# Editing a nanobody against an Adhaeribacter anti-sigma factor antagonist

The starting design is a nanobody that grips its target, an anti-sigma factor antagonist from Adhaeribacter, mainly through CDR2 and CDR3. All structures and outcomes here are computed predictions, with no experimental test behind them.

Target sequence: MKIETEKLENISIVKLYGELDASNAVKVDQTLSLLISEKPSQIWIDGTQINYISSAGLGVFLSHLQTLAEEKIELLFFGLNTKIKHVFAILGLDTLIPIVHSREEAETYIAIQPNADLQEEPRKEA

Starting nanobody: QVQLQESGGGLVQAGGSLRLSCAASGRTDSIQVMGWFRKAPGKEREFVAAIRLMYDRAYYADSVKGRFAFSRDNAKNTVYLQMNSLKPEDTAVYYCVAEPRNPIRIGTSEIYTYWGQGTQVTVSS

Predicted starting complex, target first:
């Protein structure tokens, strides 16, 4: 698994390549812990190159949810394929964490965060 | 199910203040967003403010930013909207809303599953 990070203003973007499972969860966990310590306003997970994610691999993100909430660091995912979105739905993560189609859509999410004053078009996703 | 009970509406002179309350009951542990919309005569329903409960982070419509403040009492499952420097154009029925999902678009009335009955706010000139 390859991990790349990028900064966009006060947002940390993590791009994950390949398969996320129990065998590589430590590397993702260490990356998340480091980024959280930098106290960004948001962390975005770029999933466009994720081929597979197990429920055990998703446990990495679950283990950080309380800390993210306490530190007011908003988490979102973008670019997940249909198979991976289904894994999120099985675990109920799609109700807690926004999952958007693309980086462009996530950038719309920036526009609504601390200045979430804009009226938006209705979304059909539940 | 979630039930929302609003209070605190009334009549106030321009420049005055009111504090709206919304108490949530039922399956409140599932709520991810709470907020306020308002409906004035002859106007469409309008977003006022919302809070993403997971992050304790509030968002405001431009028309109320700096004048209205969102707060909550976690022990009572209650959110408040402190409305200061009220103007006649703030006159409306104010609705408390709640959503069990954490959607990207919190300013869109169609995403909210639960609605209160509304409380009238009237600001006289």
């Amino acid at each position: 698994m390859k991990i790349e990070t990028e900064k966009l203003e006060n947002i940390s973007i993590v791009k994950l390549y390949g398969e996320l499972d129990a065998s590589n969860a430590v590397k993702v966990d260490q990356t998340l812990s480091l980024l959280i310590s930098e106290k960004p306003s948001q962390i975005w997970i770029d999933g466009t190159q994720i081929n597979y994610i197990s429920s055990a691999g998703l446990g990495v993100f679950l283990s950080h949810l309380q800390t993210l909430a306490e530190e007011k660091i908003e988490l979102l995912f973008f670019g997940l394929n249909t198979k991976i979105k289904h894994v999120f739905a099985i675990l109920g993560l799609d109700t807690l964490i926004p999952i958007v189609h693309s980086r462009e859509e996530a950038e719309t999410y920036i526009a609504i965060q601390p200045n979430a004053d804009l009226q938006e078009e209705p979304r059909k996703e539940a | 199910q979630v039930q929302l009970q609003e209070s605190g509406g009334g009549l106030v002179q321009a420049g005055g203040s009111l504090r709206l309350s919304c108490a949530a009951s039922g399956r409140t542990d599932s709520i991810q967003v709470m907020g306020w919309f308002r409906k004035a005569p002859g106007k469409e329903r309008e977003f006022v403010a919302a809070i993403r409960l997971m992050y304790d982070r509030a968002y405001y419509a431009d028309s109320v930013k700096g004048r209205f403040a969102f707060s909550r009492d976690n022990a009572k499952n209650t959110v408040y909207l402190q409305m200061n420097s009220l103007k006649p154009e703030d006159t409306a029925v104010y609705y408390c809303v709640a959503e069990p999902r954490n959607p990207i678009r919190i300013g869109t009335s169609e995403i909210y599953t639960y609605w209160g009955q509304g409380t009238q706010v009237t600001v006289s000139s």

Residues are numbered sequentially along each chain, without an antibody scheme. In CDR2, binder R52, R57 and Y59 converge on E74, an acidic residue on a target strand, while binder Y55 lies against target A69, I73 and E74. In CDR3, binder N102 hydrogen-bonds to the backbone of target T95 and L96, and binder I104 rests on target Y109.

Each variant edits the nanobody and is compared with the reference, the best design so far.

## Y59W, R101G, E110D and I111M

Y59 hydrogen-bonds to target E74 and packs against target P114 and A116. In CDR3, R101 grazes target T95, while E110 and I111 have no steady partner.

This variant is a poorer predicted binder, and the model cannot place it confidently. Tryptophan is bulkier and lacks tyrosine's hydroxyl, which may matter, but the four edits cannot be separated.

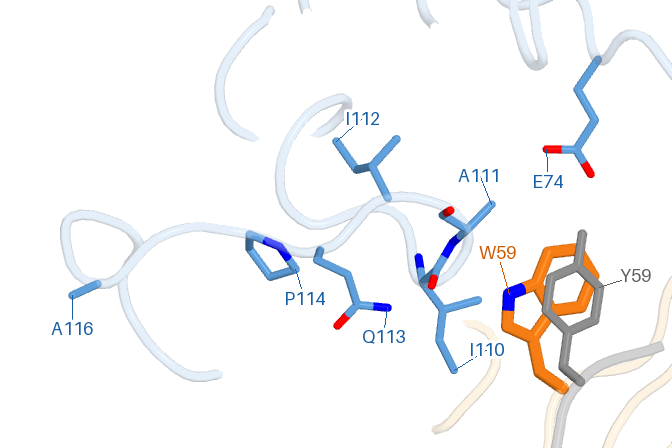
Y59W near target E74, P114 and A116, with the old side chain in gray, the new one in orange and target residues in blue. Each close-up shows one of several predicted models, with close polar atoms joined by dashes; the discussion ignores those that don't recur across predictions.

## R57V, Y59F and T108S

R57 forms a salt bridge with target E74, the carboxylate that Y59 also binds. T108 makes no lasting contact.

The result is predicted to bind more weakly, with no reliable pose. Valine removes a charge and phenylalanine a hydroxyl, so E74 probably loses partners from both positions.

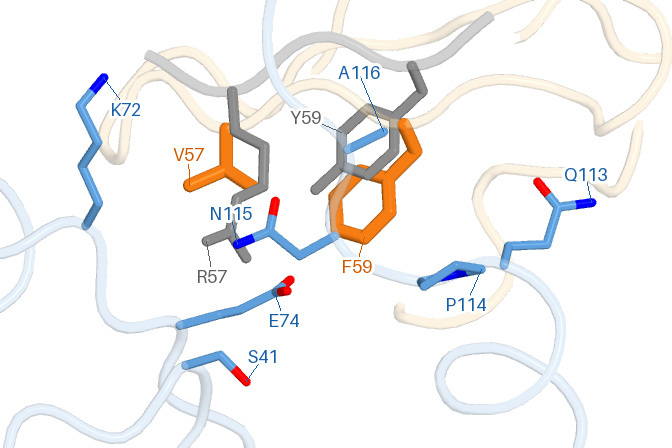
Y59F and R57V beside target K72, E74 and P114.

## R57K, N102G and R105H

R57 pairs with target E74, N102 holds the backbone of target T95 and L96, and R105 brushes target I112.

By the model, this combination is less likely to bind, and its placement is uncertain. Lysine keeps the charge, whereas glycine deletes N102's amide and loosens the loop, a plausible cost.

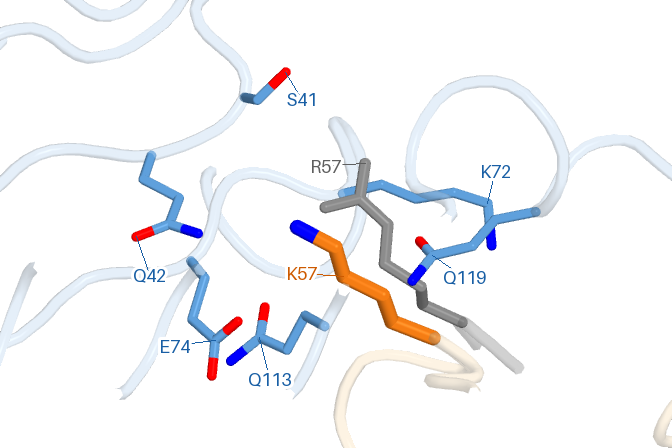
R57K near target S41, K72 and E74.

## R57K and I104Y

The same edit to E74's partner R57 now accompanies one at I104, which touches only target Y109.

The pair is expected to make a stronger binder and becomes the reference. The pose shifts. K57 keeps the salt bridge and adds hydrogen bonds to the backbone of target S41 and K72. Y104 spreads across target L76, V100 and Y109 and hydrogen-bonds to target Q42 and Q113. Its ring seems to cover a hydrophobic patch that isoleucine underused, though either edit could contribute.

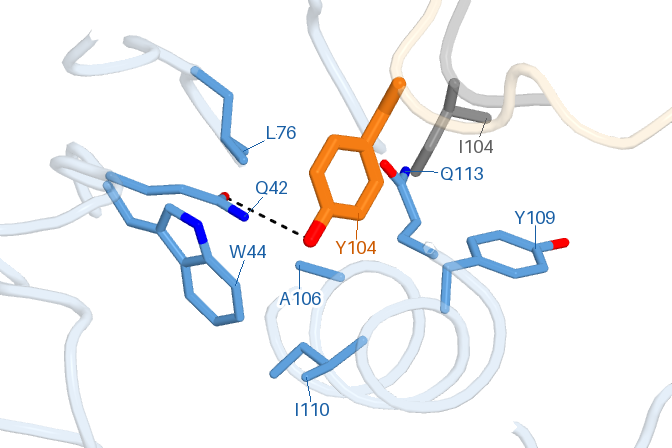
I104Y among target Q42, L76 and Y109.

## Y55F, Y59M, R101L and R105Q

Y55 nestles against target L68, A69 and K72 through E74, and hydrogen-bonds to the target's L75 backbone. Y59 binds target E74, R101 now pairs with target D94, and R105 hydrogen-bonds to target Y109.

Predicted binding is far weaker, and no dependable pose emerges. Stripping hydroxyls and charges together probably removes too many polar anchors.

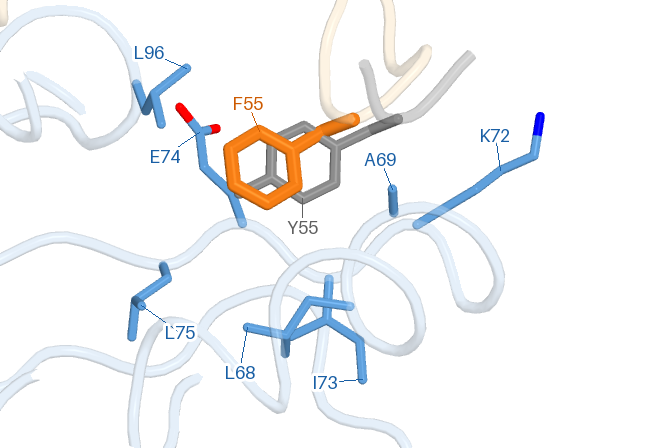
Y55F beside target A69, I73 and L75.

## V33I, R52K, Y104F and R105F

V33 in CDR1 has no steady contact, and R52 forms a salt bridge with target E74. Y104 bonds to target Q42 at the hydrophobic patch, and R105 lies along target Y109 and I112.

These edits are predicted to stabilize the complex, and all carry forward. K52 keeps the salt bridge, while I33 stays uninvolved. F104 gives up the Q42 hydrogen bond but extends its packing to target W44, A106 and I110, and F105 lies on target Y109, I112 and Q113. Nonpolar rings appear to suit this surface. Elsewhere, binder A58 gains a backbone bond with target D117, and Y55 loses its bond to target L75.

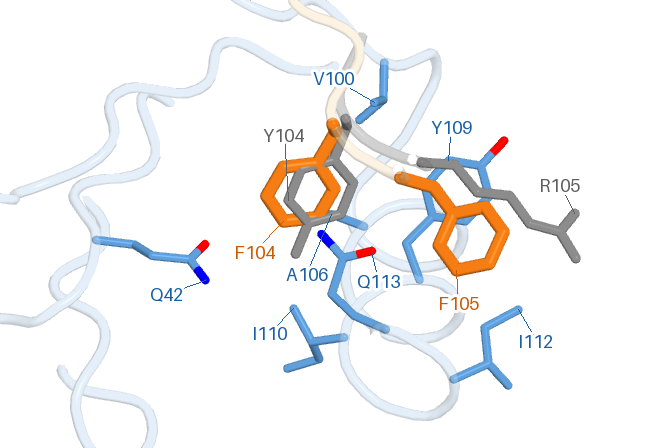
Y104F and R105F around target V100, Y109 and I112.

## M54I, N102D, P103S and G107T

M54 packs against target A69, and N102 bonds to target T95 and L96. P103 skims target P98, as G107 does target Q113 and P114.

This is a much poorer predicted binder. I54 nearly loses A69, S103 changes little, and T107 gains hydrogen bonds to target Y109. D102 keeps the backbone bond to T95 but loses the one to L96, probably because aspartate cannot donate as an amide does. Binder Y59 also slips off target P114 and N115.

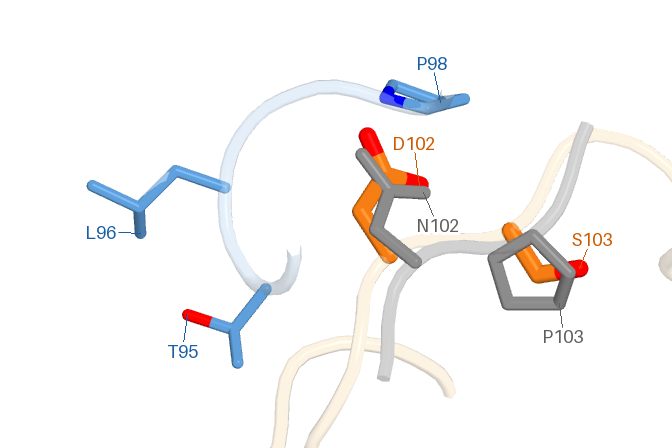
N102D and P103S next to target T95, L96 and P98.

## A58I, P103G and G107T

A58 meets target D117 backbone to backbone. P103 and G107 sit at the fringe, near target P98 and P114 respectively.

The model predicts tighter binding, making this the reference. I58 keeps the backbone bond, G103 remains marginal, and T107 settles against P114. Binder Y55 regains its bond to target L75, although binder Y60 and D62 lose theirs to target N115. Glycine may let CDR3 relax, but these mixed changes offer no clear explanation.

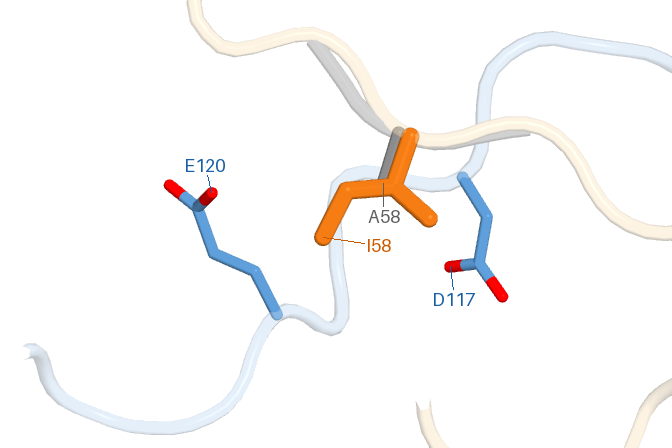
A58I near target D117 and E120.

## Y59F and I106T

Y59 still hydrogen-bonds to target E74, and I106 uses its backbone to bond to target Y109.

The variant is far less likely to bind, by the model, which finds no convincing placement. Phenylalanine keeps the ring and drops only the hydroxyl, pointing to the E74 bond, though threonine could also unsettle CDR3.

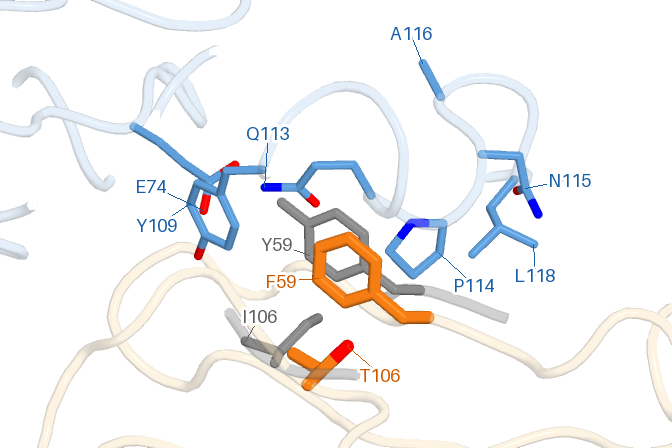
Y59F and I106T with target E74, Y109 and P114.

## I58V, Y59Q, N102F and I106L

I58 and I106 make backbone bonds to target D117 and Y109 respectively. Y59 binds target E74, and N102 binds target T95 and L96.

A much weaker binder is expected, and the pose is unresolved. Valine and leucine are conservative changes, so the likelier causes are losing Y59's ring and replacing N102's amide with a bulky nonpolar group.

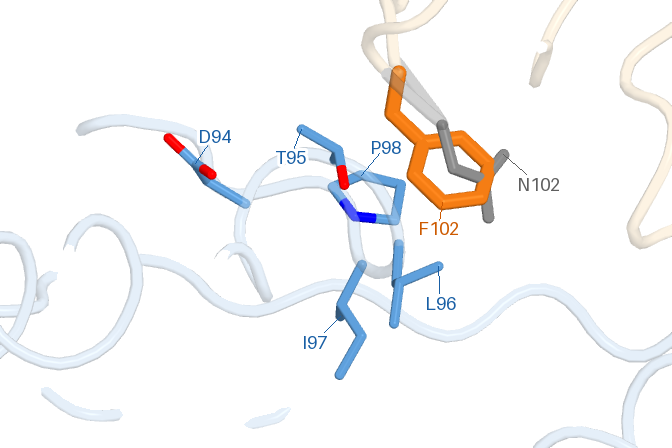
N102F beside target T95, L96 and P98.

## Q32L and T108R

Q32 in CDR1 lies just within reach of target T95 and L96. T108 has no consistent partner.

Together they give a better predicted binder, which takes over as the reference. L32 remains peripheral, R108 only grazes target E105, and binder R101 loses its salt bridge to target D94. Arginine may benefit from the nearby negative charge, but the contacts do not explain the gain.

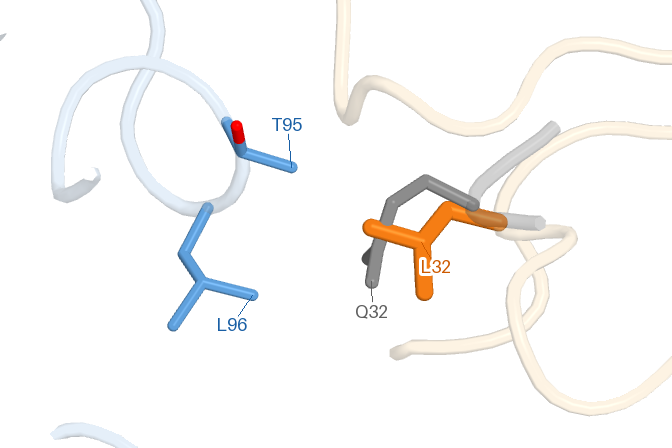
Q32L near target T95 and L96.

## I58R, Y59M, F104S and I106K

I58, Y59 and I106 hydrogen-bond to target D117, E74 and Y109 respectively. F104 covers target L76, P98, V100, A106 and Y109.

The set is predicted to destabilize the complex severely, leaving no trustworthy pose. Serine is too small to cover the patch and methionine cannot replace Y59's hydroxyl, so both loops probably lose their grip.

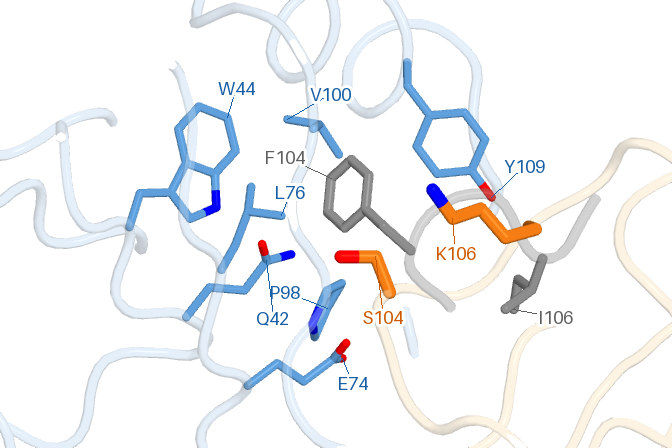
F104S and I106K near target L76, V100 and Y109, with the variant laid onto the reference's pose.

## K57H and F105I

K57 pairs with target E74, bonds to the backbone of target S41 and K72, and packs against target A116 and L118. F105 rests on target V100, E105 and Y109.

This variant is predicted to bind far more weakly. H57 hardly reaches K72 and E74, and I105 keeps only target E105. The pose moves, and binder Y55 loses its hydrogen bonds. Histidine, shorter and mostly neutral, seems a poor substitute for lysine, while isoleucine offers less surface than a ring.

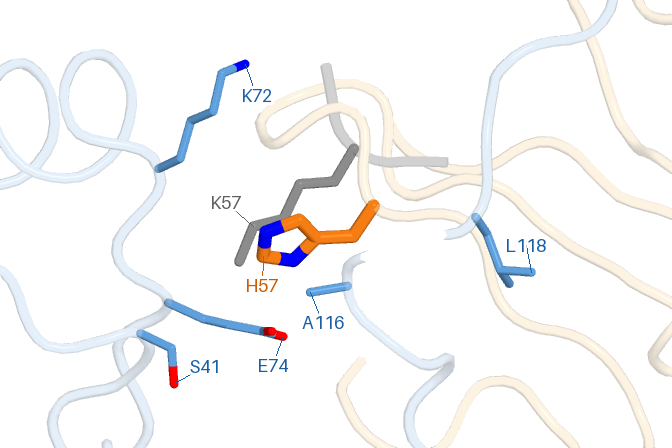
K57H among target S41, K72 and E74.

## Y59E, R101A and N102D

Y59 binds target E74, R101 leans on target T95, and N102 bonds to target T95 and L96.

Binding becomes much less likely, by the model, and no pose is credible. Glutamate would put a negative charge beside E74, and aspartate again removes the donor for L96's backbone. Both could contribute.

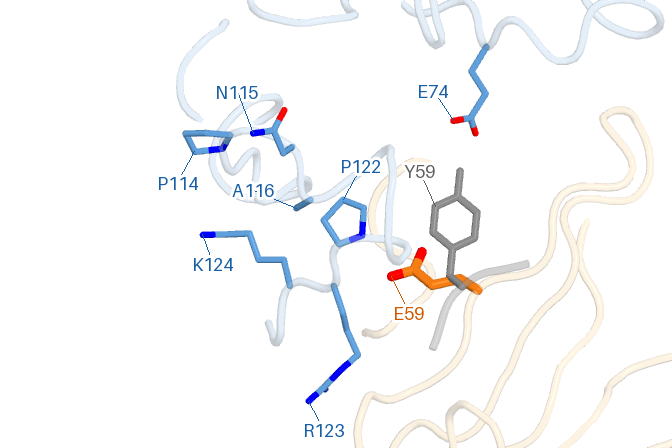
Y59E near target E74, N115 and A116.

## P100G, R101Y and I106V

Binder P100 grazes target T95, and R101 packs against it. I106's backbone bonds to target Y109.

The outcome is a far poorer predicted binder. G100 stays marginal and Y101 packs on target D94 and T95, but V106 loses the Y109 bond. Binder T107, which also holds Y109 in the reference, lets go too. Removing proline's rigidity may have altered the loop's shape.

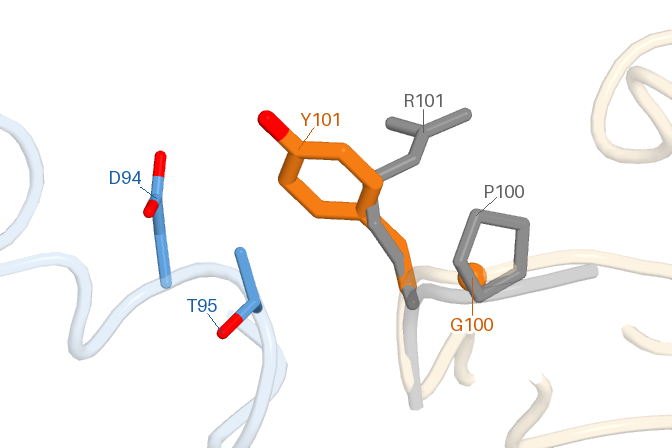
R101Y and P100G beside target D94 and T95.

## Y55L and Y59W

Y55 packs between target A69 and E74 and bonds to target K72 and L75. Y59 reaches target E74, N115 and A116.

Replacing both is expected to give a much weaker binder, with no settled pose. Neither new side chain has a hydroxyl, and their different shapes probably spoil the fit along the target's strand.

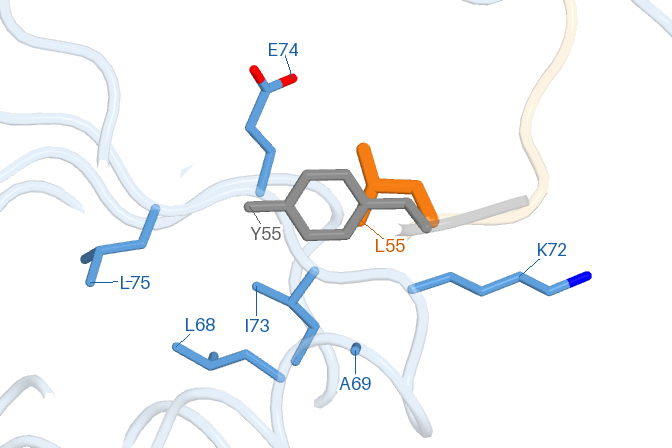
Y55L near target A69, K72 and L75.

## P100L, R101K and T107D

Binder P100 and R101 border target T95. T107 bonds through its backbone to target Y109 and packs against it and target P114.

These changes are predicted to destabilize the complex greatly. L100 and K101 keep similar contacts, but D107 touches only target I112. The pose shifts, breaking backbone bonds from binder Y55 and D56 to target K72 and from I106 to target Y109. A carboxylate may be unwelcome on this nonpolar surface, and proline's loss could also matter.

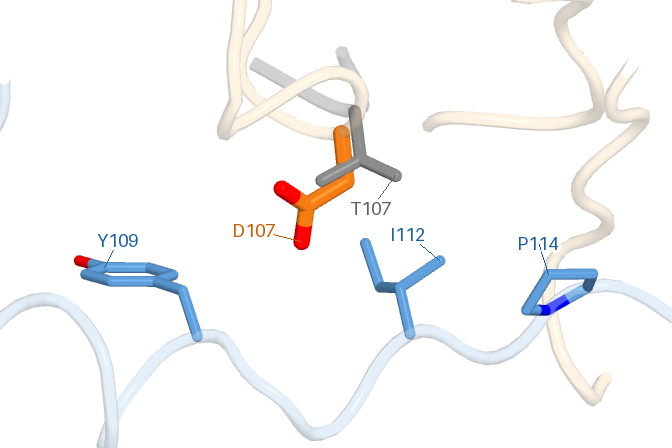
T107D with target Y109, I112 and P114.

## F104Y and F105V

F104 spans the patch around target L76 and V100, and F105 lies across target V100, E105 and Y109.

Far weaker binding is predicted. Y104 recovers the hydrogen bond to target Q42 but packs only on target L76 and Y109, and V105 keeps only Y109. Binder I106 and T107 lose their bonds to Y109, as Y55 does to target K72. Tyrosine at 104 featured in an earlier predicted gain, so the smaller valine may share much of the cost.

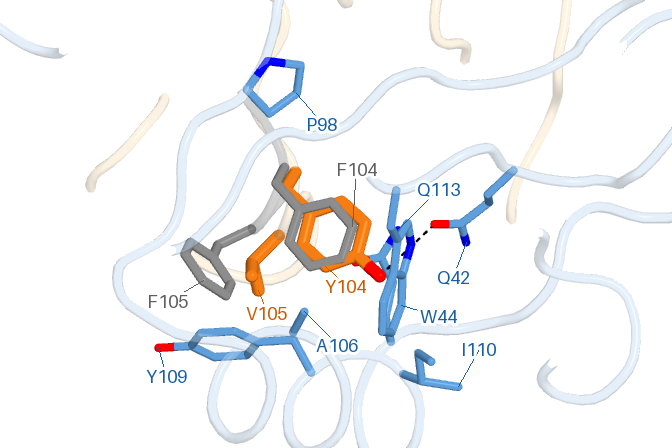
F104Y and F105V around target Q42, P98 and Y109.

## The best design

The best design is the reference established by Q32L and T108R. It also carries V33I, R52K, R57K, A58I, P103G, I104F, R105F and G107T. It is a far better predicted binder than the start, and its interface is modelled with confidence.

Final nanobody: QVQLQESGGGLVQAGGSLRLSCAASGRTDSILIMGWFRKAPGKEREFVAAIKLMYDKIYYADSVKGRFAFSRDNAKNTVYLQMNSLKPEDTAVYYCVAEPRNGFFITRSEIYTYWGQGTQVTVSS

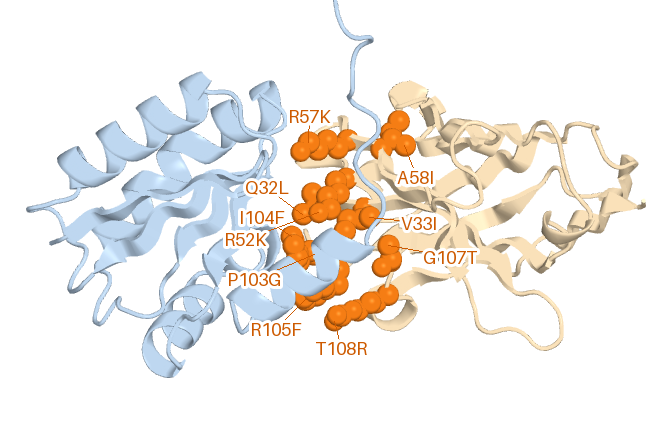
The final complex, with the target in pale blue, the binder in pale orange and side chains that differ from the start as orange spheres.

## What this target wants

In CDR2, the predictions favor positive charges and hydrogen-bond donors around target E74: lysines at binder positions 52 and 57, and tyrosine at 59. Every variant replacing Y59 lost a reliable pose, although each carried other edits. Tyrosine also suits binder position 55, where it packs and bonds to the target's backbone.

In CDR3, they favor phenylalanines at 104 and 105 against the surface formed by target L76, V100 and Y109. Asparagine at binder 102 supplies a donor for target L96, while binder I106 and T107 hold target Y109 through their backbones, perhaps helped by the proline at binder 100.

The predictions argue against acidic residues at binder positions 59, 102 and 107, against removing the charge at 57, and against small side chains at 104 and 105. Because edits always came in groups, these preferences are inferences from recurring patterns.